The site on this peroxiredoxin from Candidatus Poseidoniales is a chemical mixture: exposed aromatic and aliphatic side chains lie among small polar groups and charges of both signs. A binder has to cover the greasy parts while leaving the polar ones a partner or access to water. The design here is a 67-residue minibinder. All structures and outcomes below are model-based predictions, and none has been tested in an experiment.

Target sequence: MANDRTIVRLSESIGNRVVLAFYPAAFTGVCTKEMCTFTDSMTRLEVAEAEIFGISVDSIFANAAFSDANELGFPLLSDTNREATEAYGIAIPFVMPGYIASQRAIFVIDPNGIIGYSWVADNPGQEPDYDAVIAYCES

Starting binder sequence: GLRRLTREELAAIAAFYEEGAKSLGSPEKARKVGEAFVAEYEENGFDASDVDVSLDEETLDLTITFR

Predicted starting complex, target first:
Amino acid sequence: MANDRTIVRLSESIGNRVVLAFYPAAFTGVCTKEMCTFTDSMTRLEVAEAEIFGISVDSIFANAAFSDANELGFPLLSDTNREATEAYGIAIPFVMPGYIASQRAIFVIDPNGIIGYSWVADNPGQEPDYDAVIAYCES
Amino acid sequence: GLRRLTREELAAIAAFYEEGAKSLGSPEKARKVGEAFVAEYEENGFDASDVDVSLDEETLDLTITFR
Repeated sequence: MANDRTIVRLSESIGNRVVLAFYPAAFTGVCTKEMCTFTDSMTRLEVAEAEIFGISVDSIFANAAFSDANELGFPLLSDTNREATEAYGIAIPFVMPGYIASQRAIFVIDPNGIIGYSWVADNPGQEPDYDAVIAYCES
Repeated sequence: GLRRLTREELAAIAAFYEEGAKSLGSPEKARKVGEAFVAEYEENGFDASDVDVSLDEETLDLTITFR
């Protein structure tokens, strides 16, 4: 389970809080606004010594183009096998029968490896409370 | 193994590339989004000649058409 194990190892290796921002699909309007909003907040996250990763089922090609086009300030992880999506319990049917994506969600993993903040959208169009996420990382 | 998308799944997500390209406000960025779709299509095992990607640089309408 490469993507799930990779996320866990990043949290343990960094020794800082890790924000995982799951989104359903690159290029869509709510996803773009969310990733750009977190990019605009990078100074606060860096001062709080928090790392952030965007994560979706998109391929490395889609995520690279999405990141470059919007000049995103943090890495986007590609969960193409849905391993992290399923491990976090946020798999949703999306766009067509048989296609599974990640519901929009935020998890903040504390340095001890335990989730200290979580939010899962009721529907893909809901945005997270950006200020609440960042304030958690500052506390 | 990475999960490969079917041609039908790629057709369904093509709309996201079209939406993303239009929202960027830049013909150069929109063109790169179209190129990224072709790269994704080929990575999933399909021939780029099966798809036509065109950009209207005035409207930023990216159109992905499957042959």

In the starting model, the binder's first helix lies against target loops carrying F27, F94, V95, M96 and Y99. Its second helix runs past target F61 and A69, and its N-terminus reaches target N81 and R82. Each step changes the parent sequence, meaning the best binder up to that point, and is compared with it.

## Step 1: E9I and Y17V

Both changes fall in the first helix, where E9 rests on target M96 and Y99, and Y17 on target F27 and A62. Were the binder to take on E9I and Y17V, the predicted result would be a large loss of binding. The variant has no reliable docked position, so its contacts cannot be read. Valine lacks the reach of tyrosine, and both new residues are β-branched, which helices tend to disfavor, but the two effects cannot be separated.

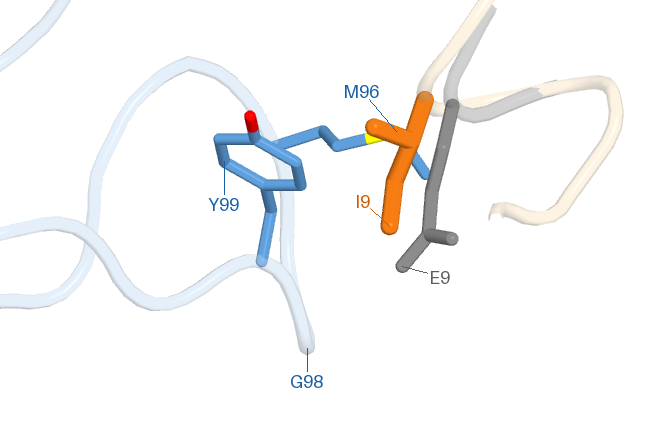
E9I laid onto the parent's pose, with the old side chain in gray, the new one in orange and target M96, G98 and Y99 in blue. Here and below, any dashes link polar atoms that lie close in one sampled model; the description keeps to bonds found in a majority of the models.

## Step 2: E43D

E43, in the second helix, lies against target F61. With E43D, the binder is expected to bind more tightly, and this variant becomes the parent sequence. Aspartate keeps the F61 contact, and binder E40 now packs against target S59. The shorter side chain may let this part of the helix settle closer while retaining its charge.

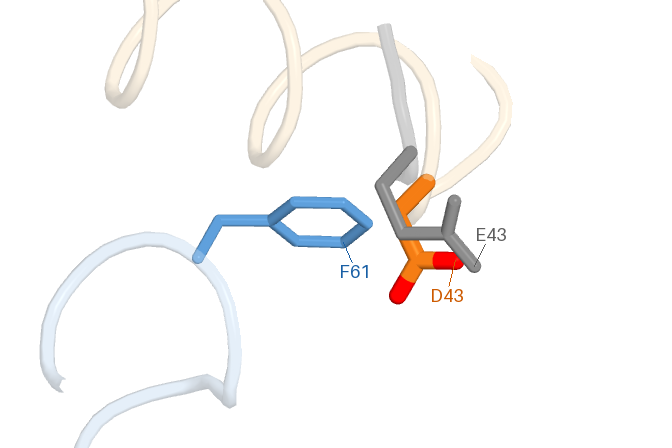
E43D beside target F61.

## Step 3: G1L and Y17G

G1 makes a backbone hydrogen bond to target N81, while Y17 covers target F27 and A62. The binder with G1L and Y17G is predicted to be a far weaker hit than the parent sequence. No convincing complex emerges. Glycine removes the whole aromatic side chain and tends to loosen a helix, a plausible cause, although G1L could also contribute.

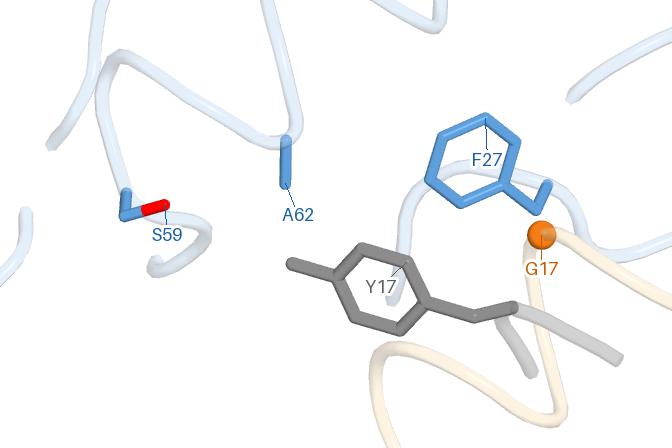
Y17G laid onto the parent's pose, near target F27, S59 and A62.

## Step 4: E40N

E40, in the second helix, hydrogen-bonds to target S59 and packs against both that serine and F61. Once E40N is introduced, the binder becomes a much weaker binder in the model, with no dependable pose. Asparagine is shorter and uncharged, so it may fail to reach the serine hydroxyl or accept its hydrogen bond less well.

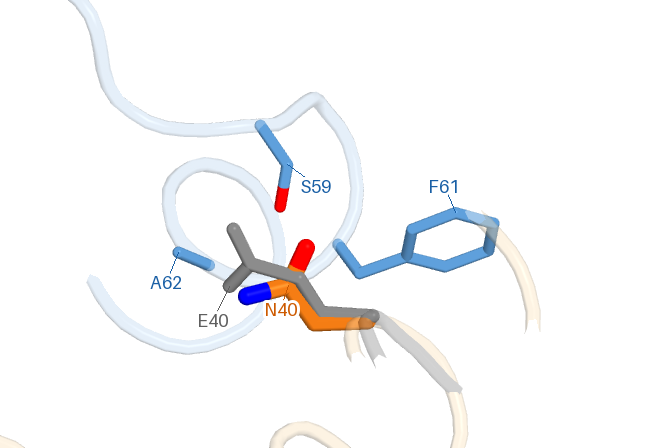
E40N laid onto the parent's pose, with target S59, F61 and A62.

## Step 5: K32R

K32 sits in the second helix without a lasting contact to the target. The K32R variant is predicted to bind about as strongly as the parent sequence and is not kept. Arginine does form a salt bridge with target D68. An exposed ion pair may gain little more than it costs to strip water from the charges and restrain a long side chain.

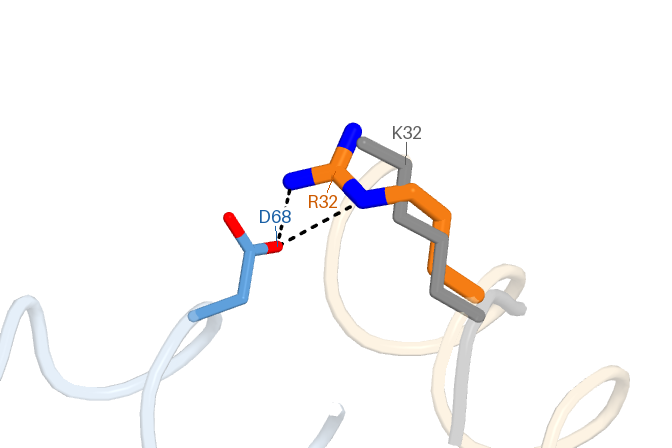
K32R and target D68.

## Step 6: A36Q

A36, also in the second helix, only grazes target F61 and A65. Were the binder to take on A36Q, the computed result would be a severe loss of binding. The model cannot place this variant with confidence. Alanine's light contact may reflect a narrow gap between the two helices, with no room for glutamine.

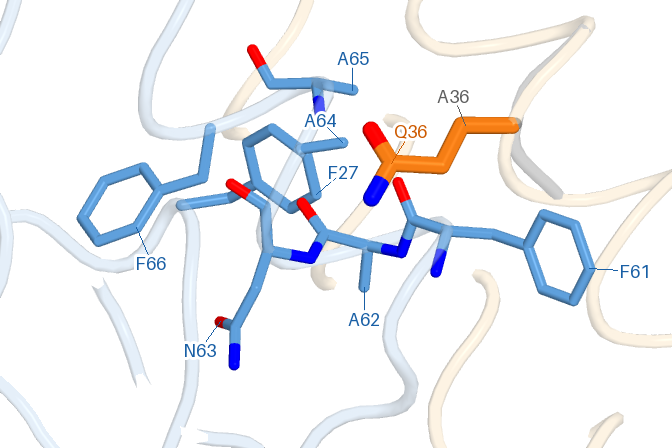
A36Q laid onto the parent's pose, facing target F27 and the stretch from F61 to F66.

## Step 7: E8R and F16Y

In the first helix, E8 brushes target M96, and F16 nestles among target A25, T28, F94 and V95. With E8R and F16Y, the binder is expected to bind far less tightly. Both new residues keep the same neighbors, so the contacts do not explain the drop. Tyrosine may bring a hydroxyl into a mostly nonpolar hollow, but the charge reversal at position 8 cannot be ruled out.

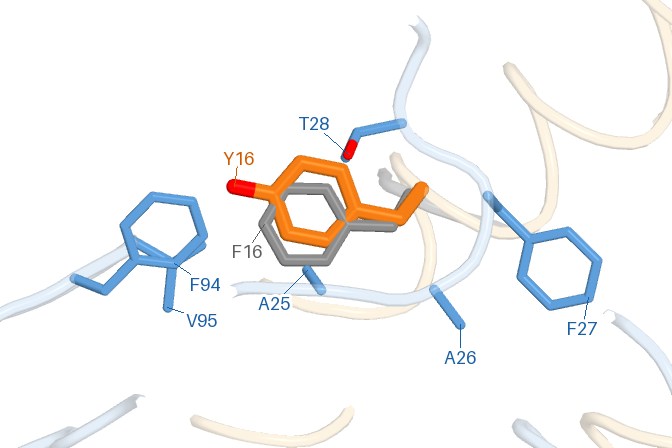
F16Y among target A25, A26, F27, T28, F94 and V95.

## Step 8: L24E

L24, in the loop between the binder's helices, leans on target A69. The binder with L24E comes out as a much weaker predicted hit than the parent sequence, and its placement is uncertain. A carboxylate is a poor partner for an alanine methyl group, and it may also be repelled by target D68 and E71.

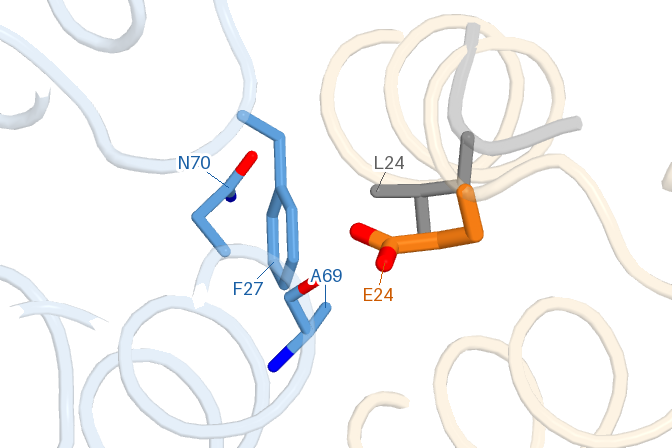
L24E laid onto the parent's pose, near target F27, A69 and N70.

## Step 9: A36M

This change puts a flexible, nonpolar side chain in place of the alanine that lightly touches target F61 and A65. Once A36M is introduced, the modelled binding becomes far weaker. Again there is no trustworthy pose. Since polar glutamine and greasy methionine fare alike, size is the likely problem.

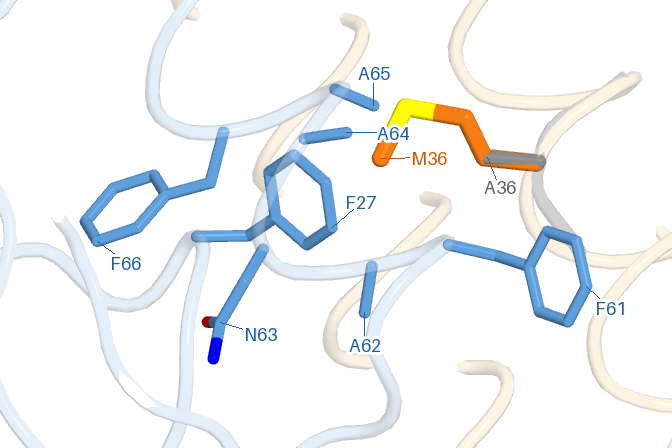
A36M laid onto the parent's pose, opposite target F27 and residues F61 through F66.

## Step 10: R3E

R3, in the N-terminal loop, makes a backbone hydrogen bond to target N81 and lies against target R82, despite their like charges. It seems from the prediction that the R3E variant binds much less strongly than the parent sequence. Glutamate finds no steady partner, not even R82. Binder G1 also loses its hydrogen bond to target N81, and binder A12 its contact with target M96. An extra negative charge may suit this acidic target poorly overall, or shift the way the binder sits.

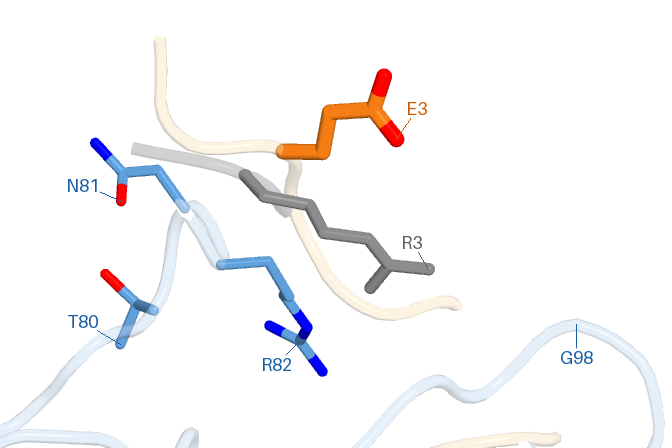
R3E near target T80, N81, R82 and G98.

## Step 11: V33I

V33, in the second helix, touches the ring of target F27. Were the binder to take on V33I, the predicted result would be an improvement in binding, so the change enters the parent sequence. Isoleucine stays on F27, which binder F16 now reaches too. Binder E19 gains packing against target T28, and the salt bridge from binder K29 to target E71, present at the start, reappears. One added carbon probably fills space beside the ring and helps both helices seat.

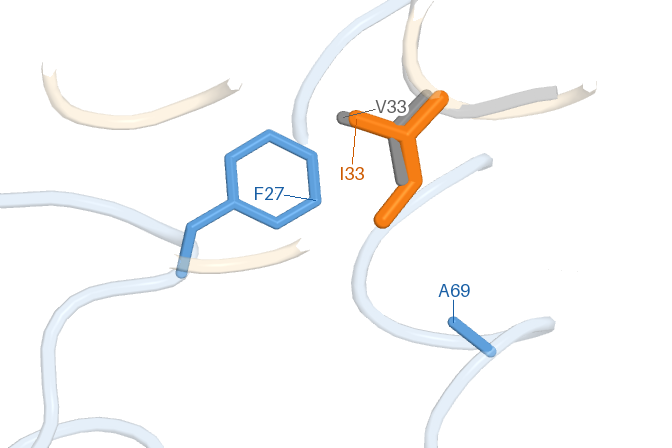
V33I with target F27 and A69.

## Step 12: S23K

S23, at the end of the first helix, has no regular contact with the target. With S23K, the binder is expected to bind much less tightly. Lysine only skims target T28 and G29, which does not account for so large an effect. It may crowd that edge of the site or disturb the turn out of the helix.

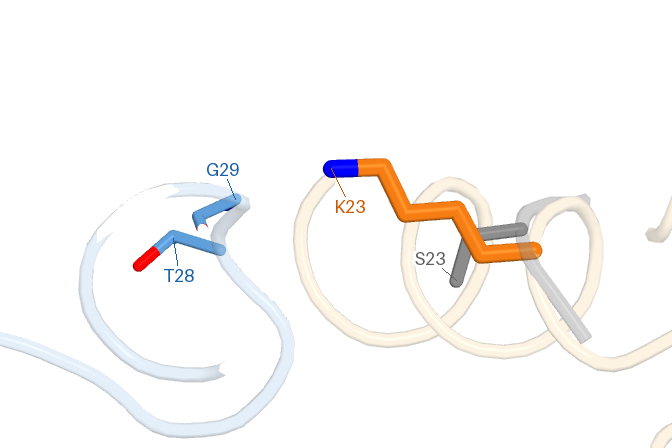
S23K next to target T28 and G29.

## Step 13: F16D

F16 now packs among target A25, F27, T28, F94 and V95. The binder with F16D is a far weaker hit than the parent sequence in the prediction, and no clear binding pose remains. Aspartate would leave much of the hollow empty and put a charge among nonpolar groups. A preference for a nonpolar ring would also fit the result with tyrosine.

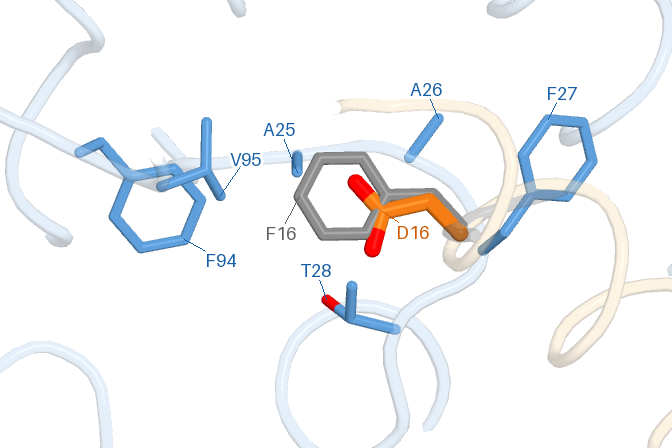
F16D laid onto the parent's pose, among target A25, A26, F27, T28, F94 and V95.

## Step 14: L24V and G25K

In the loop between the helices, L24 contacts target A69, while G25 has no steady partner. Once L24V and G25K are introduced, the binder is predicted to become a tighter binder, and both changes are carried forward. Valine only just reaches A69 and lysine makes no lasting contact, so the contacts leave the gain unexplained. A different loop shape or added positive charge could help, but neither change can be credited alone. Position 24 can evidently give up some packing, which points to charge as the trouble with L24E.

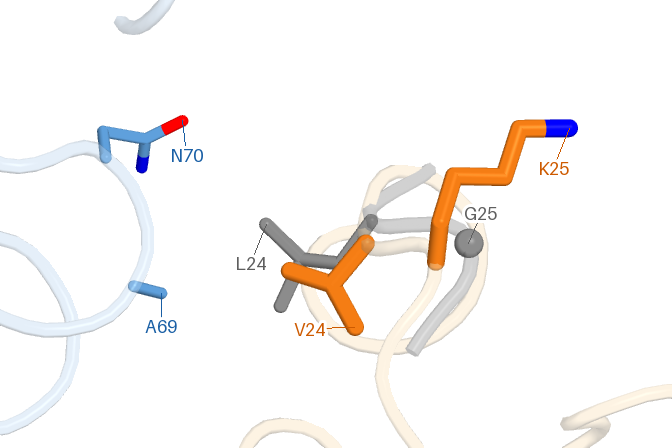
L24V and G25K near target A69 and N70.

## Step 15: I33V and E40Q

I33 rests on target F27, while E40 hydrogen-bonds to target S59 and packs against it and F61. The variant with I33V and E40Q appears, in the model, to bind far less strongly than the parent sequence. Both positions keep their contacts, and binder K29 even gains a hydrogen bond to the backbone of target D68. Undoing step 11 probably accounts for some of the loss. Removing the charge at position 40, as E40N also does, may add to it, though E40Q is not tried alone.

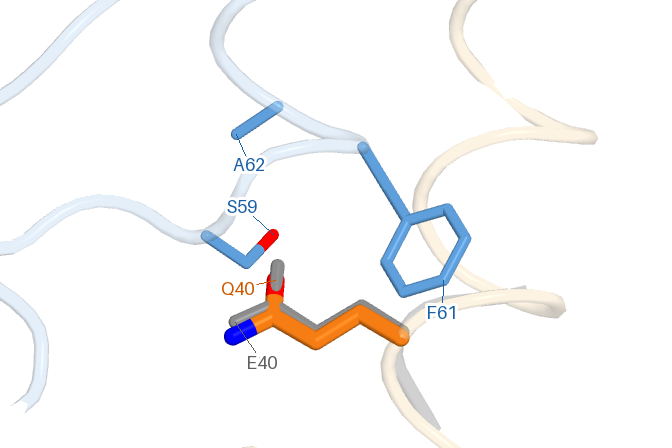
E40Q with target S59, F61 and A62.

## Step 16: Y17E

Here Y17, which lies on target F27 and A62, is changed on its own. Were the binder to take on Y17E, the expected result would be a steep loss of binding. The variant does not settle into a credible pose. Glutamate offers a charge where the target presents a ring and a methyl group, and probably cannot replace tyrosine's broad face.

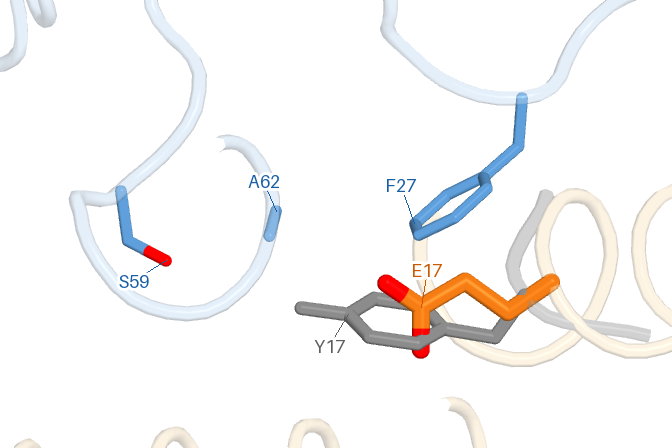
Y17E laid onto the parent's pose, facing target F27, S59 and A62.

## Step 17: Y17L

The same tyrosine on target F27 and A62 gives way to an aliphatic side chain. With Y17L, the binder is predicted to bind far less tightly, again without a reliable pose. Hydrophobicity alone seems insufficient. Every replacement tried here lacks a ring, suggesting that the position needs tyrosine's reach or flat aromatic shape.

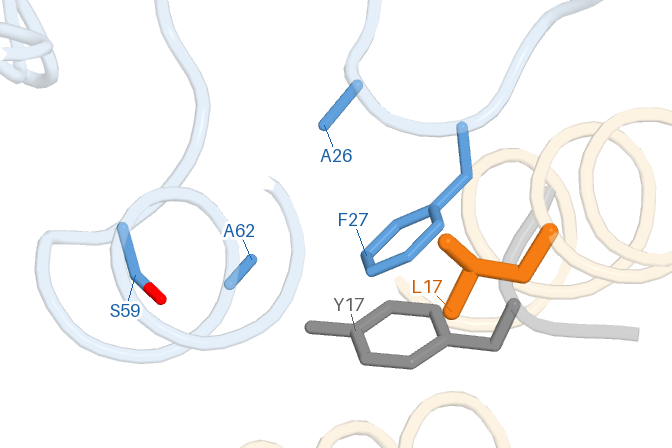
Y17L near target A26, F27, S59 and A62.

## Step 18: E8D

E8 makes only glancing contact with target M96. The binder with E8D is predicted to be a hit comparable to the parent sequence, which stays as it is. Aspartate touches M96 just as lightly. Length seems to matter little at this edge position, although the step says nothing about reversing its charge.

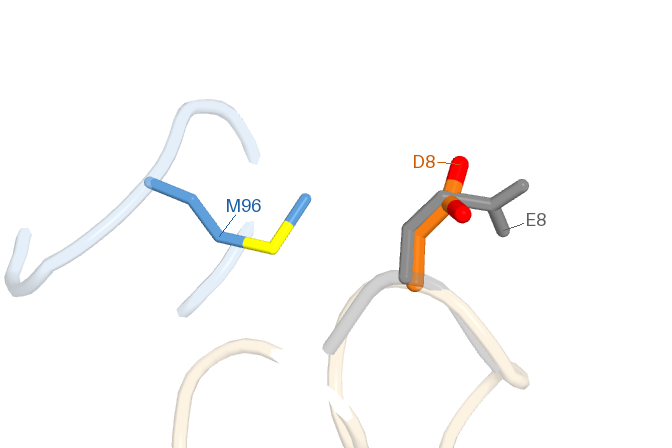
E8D beside target M96.

## Step 19: R3M

R3 lies along target R82 and hydrogen-bonds through its backbone to target N81. Once R3M is introduced, the binder becomes neither tighter nor weaker in the prediction, and the change is not kept. Methionine has no steady contact, and binder G1 loses its bond to target N81. These N-terminal contacts therefore look dispensable. The drop with R3E more likely comes from the negative charge or the lost contact between binder A12 and target M96.

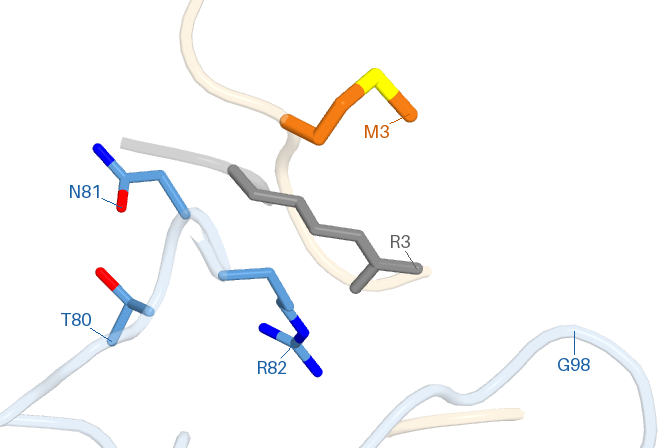
R3M near target T80, N81, R82 and G98.

## The final design and what the target wants

The best design carries E43D, V33I, L24V and G25K. It is predicted to bind far better than the starting binder, with a confidently modelled interface.

Final binder sequence: GLRRLTREELAAIAAFYEEGAKSVKSPEKARKIGEAFVAEYEDNGFDASDVDVSLDEETLDLTITFR

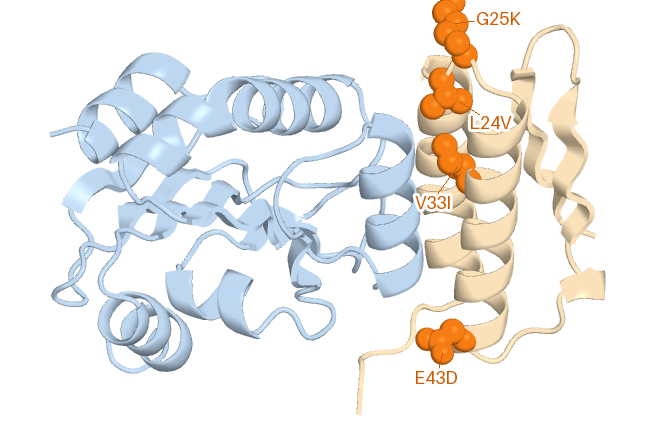
The final complex, with the target in pale blue, the binder in pale orange and the side chains that differ from the start as orange spheres.

The predictions favor a closely fitted nonpolar core around target F27. On the binder, that means phenylalanine at 16, also reaching target F94 and V95, tyrosine at 17, and isoleucine over valine at 33. Binder L5, E9, A12 and I13 extend the interface over target M96 and Y99, though none is changed on its own.

Along target S59 and F61, the predictions favor a small alanine at binder position 36, glutamate at 40 and aspartate at 43. Between the helices they favor V24 and K25 as a pair, while K29 pairs with target E71 in the model. There is some latitude at the edges, where D8, M3 and R32 are each tolerated.

The changes to avoid, according to the predictions, are removing the ring at binder position 16 or 17, adding bulk at 36, placing an acid at 3 or 24, and putting lysine at 23 or asparagine at 40. An extra salt bridge at the rim need not improve predicted binding, whereas a single carbon added or removed at an existing contact can.